User: The target is ribosome-binding factor A from the Parcubacteria group.
Target sequence: MKERIQRVNELIRREISQILLKEGDFPPDILVTVTRVETSANLIQAKVWISVLPESKGKQVFKILNRQVYEIQQRINKKLKMRPVPKIIFREDKQIVKASRVEELLEQIEGGSETVSK
Starting minibinder: MEEEEEEEEEGKKAMKKFLRKMVEKVKKIAETKSKEEILREAIKLTKKYLKENDEEFSKFFDVQERQEALADIINYAKELAKKKKNQ

Co-folded model of the target and the binder:
């Protein structure tokens, strides 16, 4: 059961992330991402946690998501081909603002030290 | 073993190229735009670049990894905007 729920979470996360990234009708100055998916054990419900940047645009984004949820649900139903198909519920992921790690990531990659010794 | 290392190195090179290019562009936005515009312009630029390069990026990164990179770049832009002088 836990492995099935993990697979469902990953499938829903991947599909919704692609829908939002490629086909979302969000203004070009707003970034909407899926941070995690939590599907209930009985497979009836899946909470899809959404991060919005800038954070002040959260209400605007959720109005758009809620207007589109039926269409998104239908697309998920067709792609997952499972019974039951979890009902998609969007929730806002309000996390504390992180400091950027871009410069650290560039140093890690340039260092080349992630190679494990043979 | 060598085949896996080659694929990881190609992915690391692709991510490095993306991050360097986006950092340079975000720095230019921060130099030329007002404090209020920096975040908005960085988001627009980053989304446009990802859409234009989505097929190439998907060879090395799943959608989660791509979204995390976008968030990191946008948080960098927020830091630059905070450092810019108030008007």
């Amino acid at each position: 059961m836990k492995e099935r729920i993990q697979r469902v979470n990953e499938l829903i996360r991947r599909e919704i992330s692609q829908i939002l990234l490629k086909e979302g009708d969000f203004p070009p100055d707003i970034l909407v991402t899926v941070t995690r998916v939590e599907t209930s054990a009985n497979l009836i419900q899946a909470k899809v946690w959404i991060s919005v940047l800038p954070e002040s645009k959260g209400k605007q984004v959720f109005k758009i998501l809620n207007r589109q949820v039926y269409e998104i649900q239908q697309r998920i139903n067709k792609k997952l081909k499972m019974r039951p198909v979890p009902k998609i519920i969007f929730r806002e992921d309000k996390q504390i603002v992180k400091a950027s790690r871009v410069e650290e990531l560039l140093e890690q990659i340039e260092g080349g030290s992630e190679t494990v010794s043979k | 073993m060598e085949e896996e290392e080659e694929e990881e190195e190609e992915g690391k090179k692709a991510m490095k190229k993306f991050l360097r290019k986006m950092v340079e562009k975000v720095k230019k936005i921060a130099e030329t735009k007002s404090k209020e515009e920096i975040l908005r312009e960085a988001i627009k630029l980053t989304k446009k670049y990802l859409k234009e390069n989505d097929e190439e990026f998907s060879k090395f990164f799943d959608v989660q990894e791509r979204q995390e990179a976008l968030a990191d770049i946008i948080n960098y832009a927020k830091e630059l905007a905070k450092k810019k002088k108030n008007q």
Binding here is judged from computed models of the complex and how their interfaces score, not from any experiment. The first mutant is A71L, in the binder's helix 3. How does it fare?

Advisor: Predicted affinity rises, so Leu71 is carried forward. In the starting design, Ala71 only grazes the target's Leu31 and Leu53. Leu71 instead makes a real contact with the target's Thr33. A likely reason is size: the longer nonpolar side chain reaches a surface that alanine's single methyl group cannot cover.

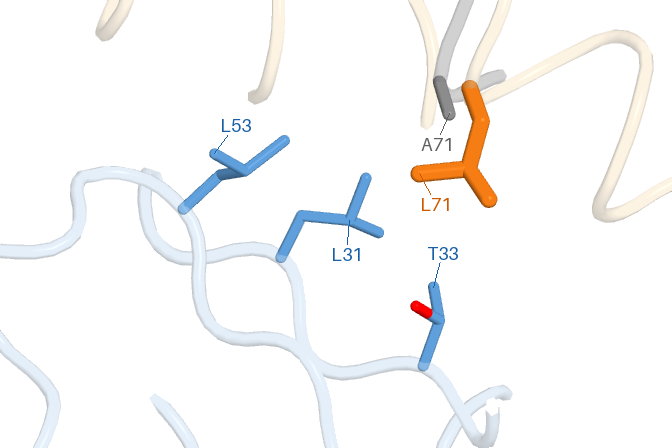
A71L in close-up, with the old side chain in gray, the new one in orange and the target's Leu31, Thr33 and Leu53 in blue. Each close-up shows one of several predicted models, with close polar atoms joined by dashes; some don't hold up in repeat predictions, and the text doesn't count them.

User: Next is K12W, in helix 1 of the running best. What does tryptophan do there?

Advisor: It makes the modelled interaction weaker, and Lys12 stays. Lys12 sits at the edge of the interface, just touching the target's Ile109, and Trp12 has the same marginal contact. The large aromatic ring gains nothing visible, but the contacts don't show why it should cost anything.

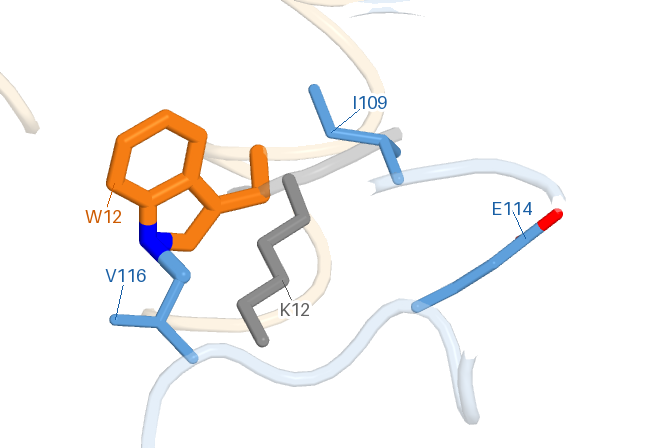
K12W in close-up, with the target's Ile109, Glu114 and Val116.

User: Then a triple mutant, K12R/R20L/I43F. The first two substitutions are in helix 1, the third in helix 2.

Advisor: Computed binding drops sharply, and the model no longer places the binder reliably, so the new side chains have no contacts to read. The running best, which is kept, shows what was at stake. Its Arg20 forms a salt bridge with the target's Glu110, and its Ile43 sits against Asp29, Ile30, Leu31 and Leu53. R20L must give up that charge pairing, since leucine is uncharged. How much of the loss belongs to each substitution can't be told.

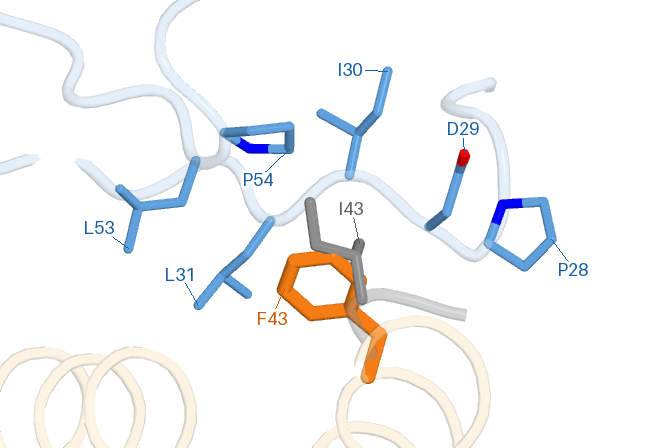
I43F in close-up, with the target's Pro28, Asp29, Ile30, Leu31, Leu53 and Pro54.

User: Position 43 changes again in I43N/Q67S/I73V, alongside two substitutions in helix 3.

Advisor: Predicted affinity falls a long way, again without a trustworthy pose, and the running best is unchanged. Before the change, Ile43 fills a mostly nonpolar site on the target, Gln67 hydrogen-bonds to Ser17, and Ile73 has no steady target contact. Asparagine is polar, so it probably suits the surroundings of Ile30, Leu31 and Leu53 poorly. Q67S also shortens a side chain that was hydrogen-bonding, so the blame may be shared.

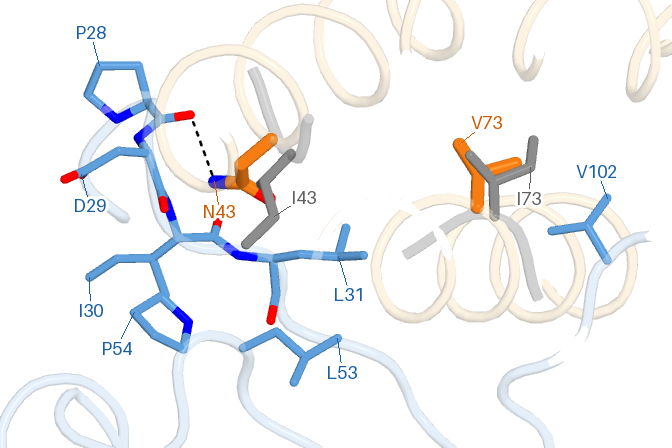
I43N and I73V in close-up, with the target's Pro28, Asp29, Ile30, Leu31, Leu53, Pro54 and Val102.

User: What about I43T/D72Y/Y76Q, with threonine in helix 2 and the other two substitutions in helix 3?

Advisor: This mutant also loses heavily in the predictions, and its pose can't be relied on. The running best stays, with Ile43 in its nonpolar site, the backbone of Asp72 hydrogen-bonded to the target's Ser100, and Tyr76 against Val102 and Glu103. Threonine is smaller and more polar than isoleucine, which may weaken the first of these contacts. Three simultaneous changes leave the cause open.

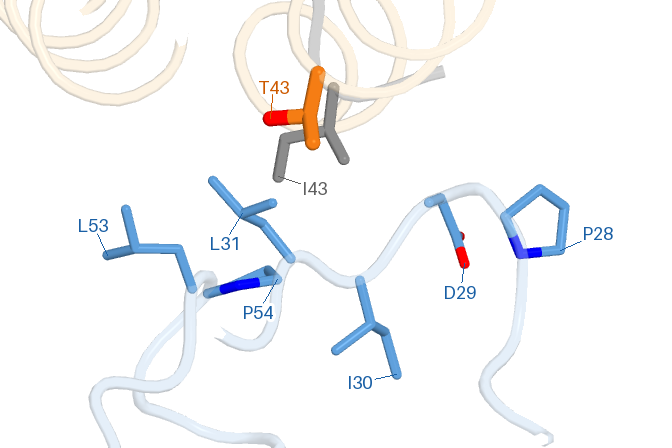
I43T laid onto the earlier design's pose, with the target's Pro28, Asp29, Ile30, Leu31, Leu53 and Pro54.

User: Now a single substitution in helix 2, K44R.

Advisor: Computed binding stays about level, so Lys44 is retained for now. Lysine and arginine both lie against the target's Pro28 and Asp29. Both are long and positively charged, which probably explains why they are interchangeable beside an aspartate. Elsewhere, Val63 picks up Leu21 while Leu19 loses Leu105, with no clear net effect.

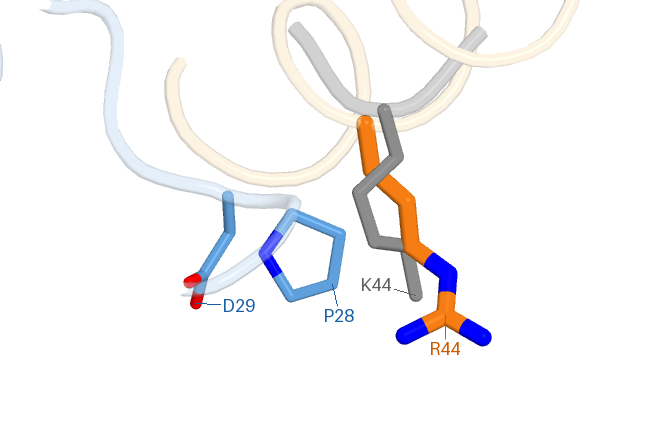
K44R in close-up, with the target's Pro28 and Asp29.

User: Next comes I43V/D72N, a milder pair at two positions already seen.

Advisor: Mild or not, the modelled interaction becomes far weaker, and no dependable pose emerges. The running best keeps Ile43 and Asp72. Valine is nonpolar like isoleucine but one carbon shorter, so it may fill the site around Ile30, Leu31 and Leu53 less completely. D72N removes a negative charge at the same time, and nothing here separates the two effects.

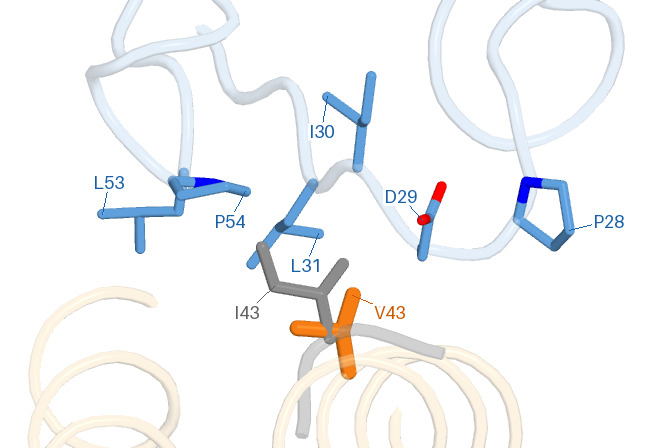
I43V in close-up, with the target's Pro28, Asp29, Ile30, Leu31, Leu53 and Pro54.

User: K12E/L71M pairs a charge reversal in helix 1 with a new side chain at position 71 in helix 3.

Advisor: Predicted affinity goes down, and Lys12 and Leu71 remain. Glu12 loses even the slight touch on the target's Ile109. Met71 moves from Thr33 to Leu53, and the binder's Leu39 lets go of Pro54. Methionine is nonpolar too, so greasiness alone doesn't secure the contact with Thr33. The predictions don't say which substitution does the harm.

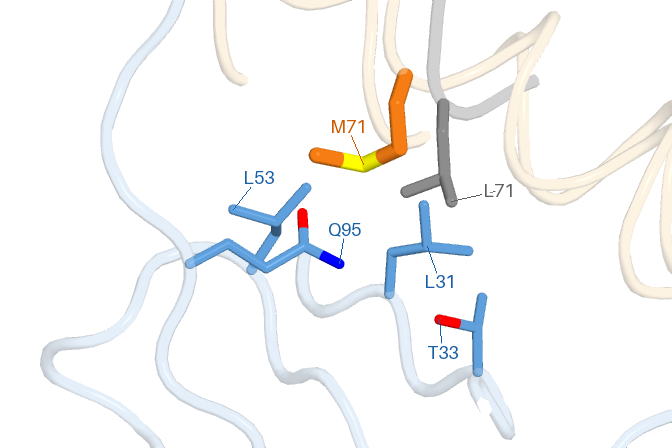
L71M in close-up, with the target's Leu31, Thr33, Leu53 and Gln95.

User: Then D72E/K78Y, both in helix 3.

Advisor: There is little to choose between this mutant and the running best, which is kept. The backbone of residue 72 still hydrogen-bonds to the target's Ser100, and Glu72 adds side-chain hydrogen bonds to Ser100 and to the backbone of Arg101. Tyr78 loses the faint contacts that Lys78 had with Leu53 and Glu55. The extra hydrogen bonds bring no predicted gain, perhaps because exposed polar groups already bond well with water.

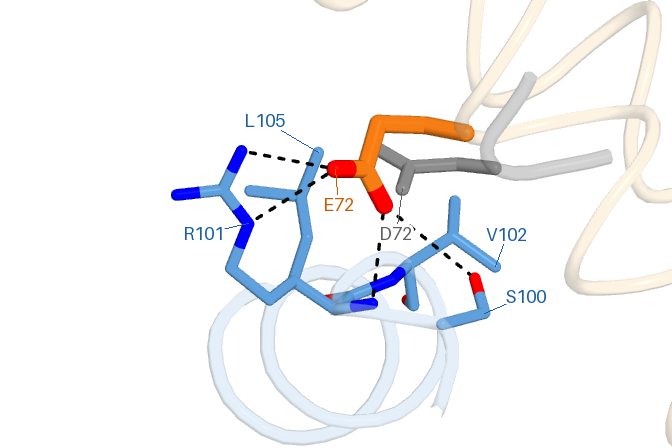
D72E in close-up, with the target's Ser100, Arg101, Val102 and Leu105.

User: The next mutant is R40S/K44R/D72S, two substitutions in helix 2 and one in helix 3.

Advisor: Computed binding climbs by a large margin, and all three substitutions enter the running best. Ser40 keeps only a trace of Arg40's contact with the target's Asp29, while Arg44 still covers Pro28 and Asp29. Ser72 gives up the backbone hydrogen bond to Ser100 and rests against Val102. Farther away, Met15 reaches Ile109, Arg20 reaches Leu106 and Arg66 hydrogen-bonds to Gln18, whereas Leu19, Asn75 and Tyr76 each lose a contact. K44R alone was neutral, so the gain probably comes from R40S, D72S or the combination. The local contacts don't settle which.

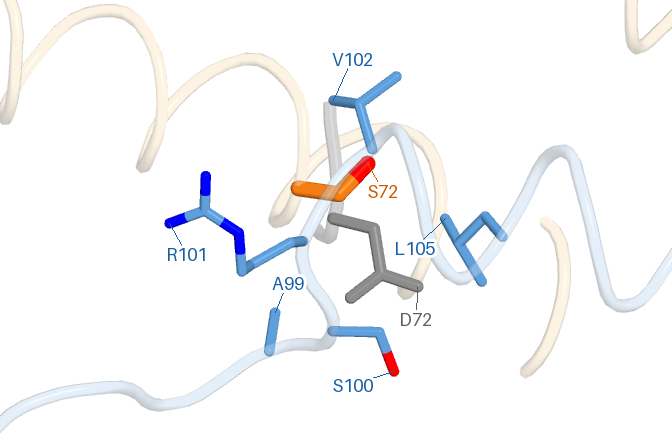
D72S in close-up, with the target's Ala99, Ser100, Arg101, Val102 and Leu105.

User: With those three in place, K51W puts a tryptophan in helix 2.

Advisor: The modelled interaction weakens, so Lys51 stays. Lys51 merely brushes the target's Lys22, and Trp51 covers it properly. Asp54 also gains a salt bridge with Lys22, Leu19 regains Leu105 and Leu70 gains Leu31, against one listed loss, Arg66 on Leu21. On contacts alone this should look better, so they don't explain the result.

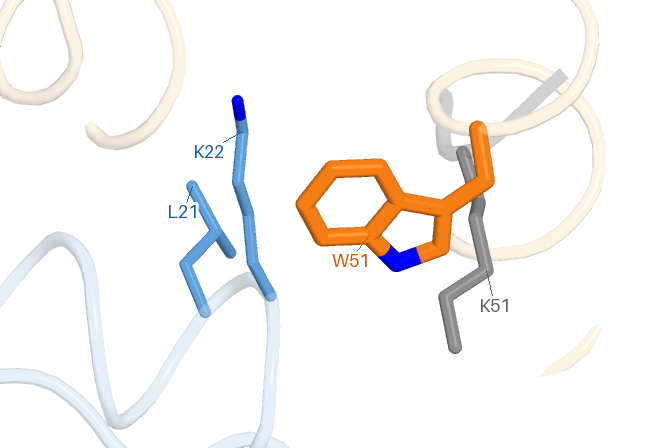
K51W in close-up, with the target's Leu21 and Lys22.

User: V63L adds one carbon to a nonpolar side chain in helix 3.

Advisor: That one carbon goes with a steep fall in predicted affinity, and Val63 is kept. Leu63 holds the target's Arg14, Ser17 and Gln18 and adds Leu21. Around it, though, Arg66 loses its hydrogen bond to Gln18 and its contact with Leu21, and Gln67 loses Thr33. The larger side chain may be crowding its neighbours, though that is only an inference.

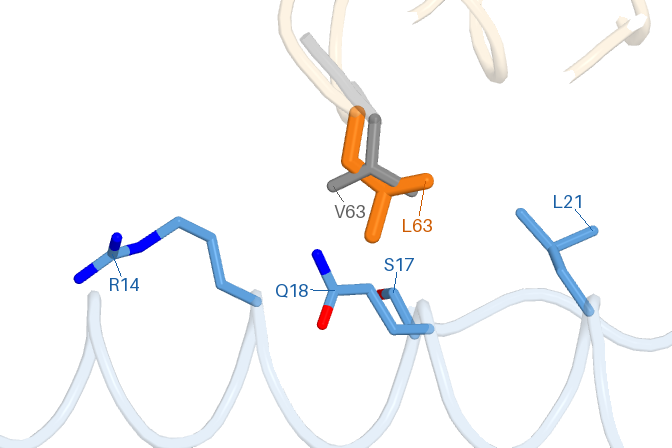
V63L in close-up, with the target's Arg14, Ser17, Gln18 and Leu21.

User: D62Y/R66Y brings in two tyrosines, one in the loop before helix 3 and one within that helix.

Advisor: Computed binding goes down, leaving the running best as it was. Tyr62 settles on the target's Arg14, which Asp62 scarcely met. Tyr66 swaps Arg66's contacts with Gln18 and Leu21 for hydrogen bonds to Ser17 and to the backbone of Val34, and it leaves Lys22, whose positive charge matches arginine's. Meanwhile Leu39 loses Pro54, Ile43 loses Leu53 and Val63 loses Arg14. Those lost contacts may outweigh the new ones, but the two tyrosines can't be judged separately.

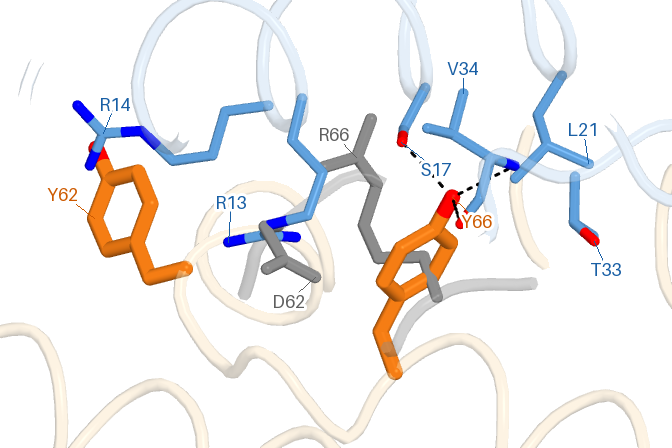
R66Y and D62Y, with the old binder laid onto the new pose and the target's Arg13, Arg14, Ser17, Leu21, Thr33 and Val34.

User: E68V/S72I replaces two polar side chains in helix 3 with nonpolar ones.

Advisor: The predictions turn strongly against it, and both polar residues stay. Glu68 hydrogen-bonds to the target's Ser100, side chain and backbone alike, and touches Ala99 and Leu105. Val68 keeps none of this, and it cannot hydrogen-bond through its side chain. Ile72 holds Val102 and adds Leu105, yet the whole binder shifts, and Lys12, Met15 and Lys16 lose their helix 1 contacts. Losing Glu68's hydrogen bonds is a plausible cause, but S72I may contribute.

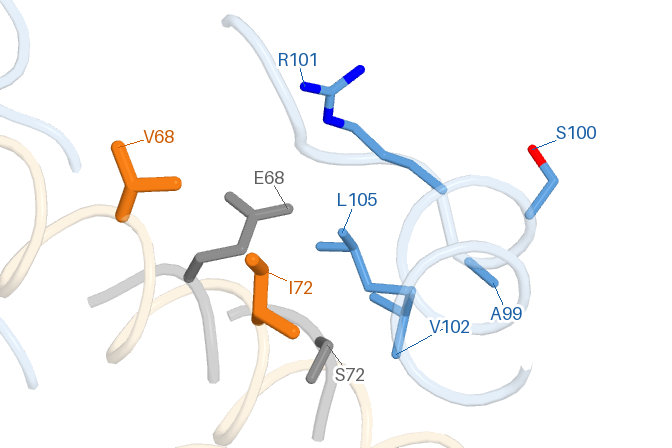
S72I and E68V in close-up, with the target's Ala99, Ser100, Arg101, Val102 and Leu105.

User: S58D/V63I returns to position 63 and adds an acid near the end of helix 2.

Advisor: This mutant strengthens the modelled interaction, and both substitutions are carried forward. Asp58 forms a salt bridge with the target's Lys22, where Ser58 had only a glancing contact, and Asp54 now pairs with the same lysine. Ile63 keeps Val63's contacts and adds Leu21 and Lys22. Arg66 again loses Gln18 and Leu21, as with Leu63, so that loss isn't decisive by itself. Opposite charges meeting at Lys22 are the simplest explanation, though the share due to Ile63 is unknown.

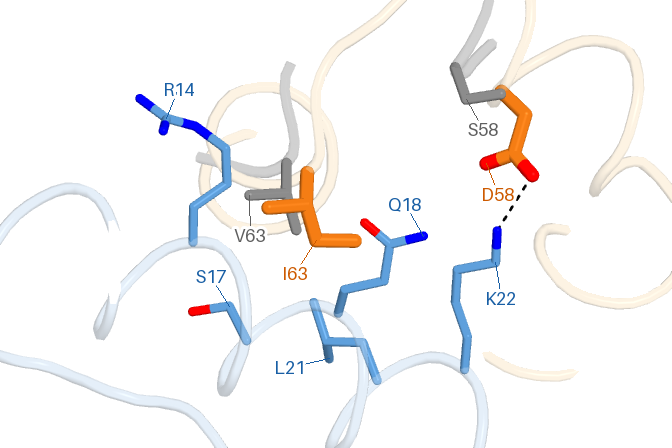
V63I and S58D in close-up, with the target's Arg14, Ser17, Gln18, Leu21 and Lys22.

User: And I73L, another helix 3 substitution?

Advisor: Predicted affinity slips below the running best, so Ile73 stays. Both side chains make only slight contact with the target's Val102. The visible losses lie elsewhere: Ile63 from Lys22, Gln67 from Leu21, and Glu79 from its salt bridge with Arg101. Leucine has the same size and polarity as isoleucine, so the effect may come through a small change in shape.

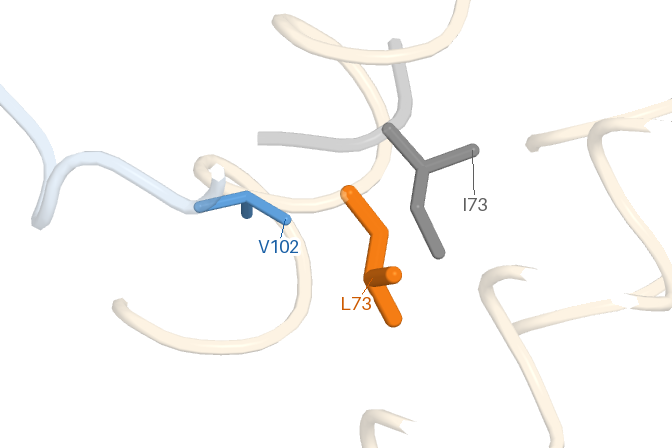
I73L in close-up, with the target's Val102.

User: Which design is best overall, and what does this target want from a binder?

Advisor: The best is the mutant that brought in S58D/V63I. It carries A71L/R40S/K44R/D72S/S58D/V63I relative to the start, and its predicted affinity is far higher.
Final design: MEEEEEEEEEGKKAMKKFLRKMVEKVKKIAETKSKEEILSEAIRLTKKYLKENDEEFDKFFDIQERQEALLSIINYAKELAKKKKNQ

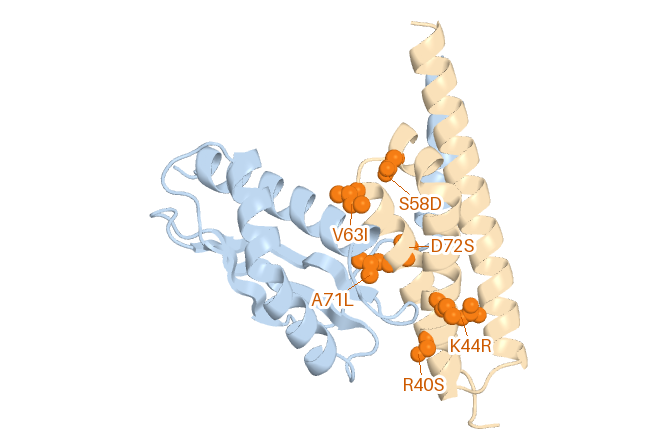
The whole final complex, with the target in pale blue, the binder in pale orange and the side chains that differ from the start as orange spheres.

The predictions favor a nonpolar core with charges matched around it. Isoleucine at 43 meets the target's Ile30, Leu31 and Leu53. Every mutant with Phe, Asn, Thr or Val there fails badly, though always with other substitutions present. At 71, leucine beats alanine, while methionine appears only in a weaker pair. At 63, valine and isoleucine are both compatible with strong designs, but leucine is not.

Around that core, the target's Lys22 favors acids at 54 and 58, and its Glu110 pairs with Arg20. Asp29 accepts lysine or arginine at 44. Glu68 hydrogen-bonds to Ser100 and is best kept polar. Serine at 72 belongs to the best design, where it hydrogen-bonds to the backbone of Ser100, but its own contribution was never isolated.

What to avoid is extra bulk for its own sake: tryptophan at 12 or 51 lowers predicted affinity, even where it adds contact. More contacts don't guarantee a better design, and small changes at 63 or 73 can matter as much as changes of charge.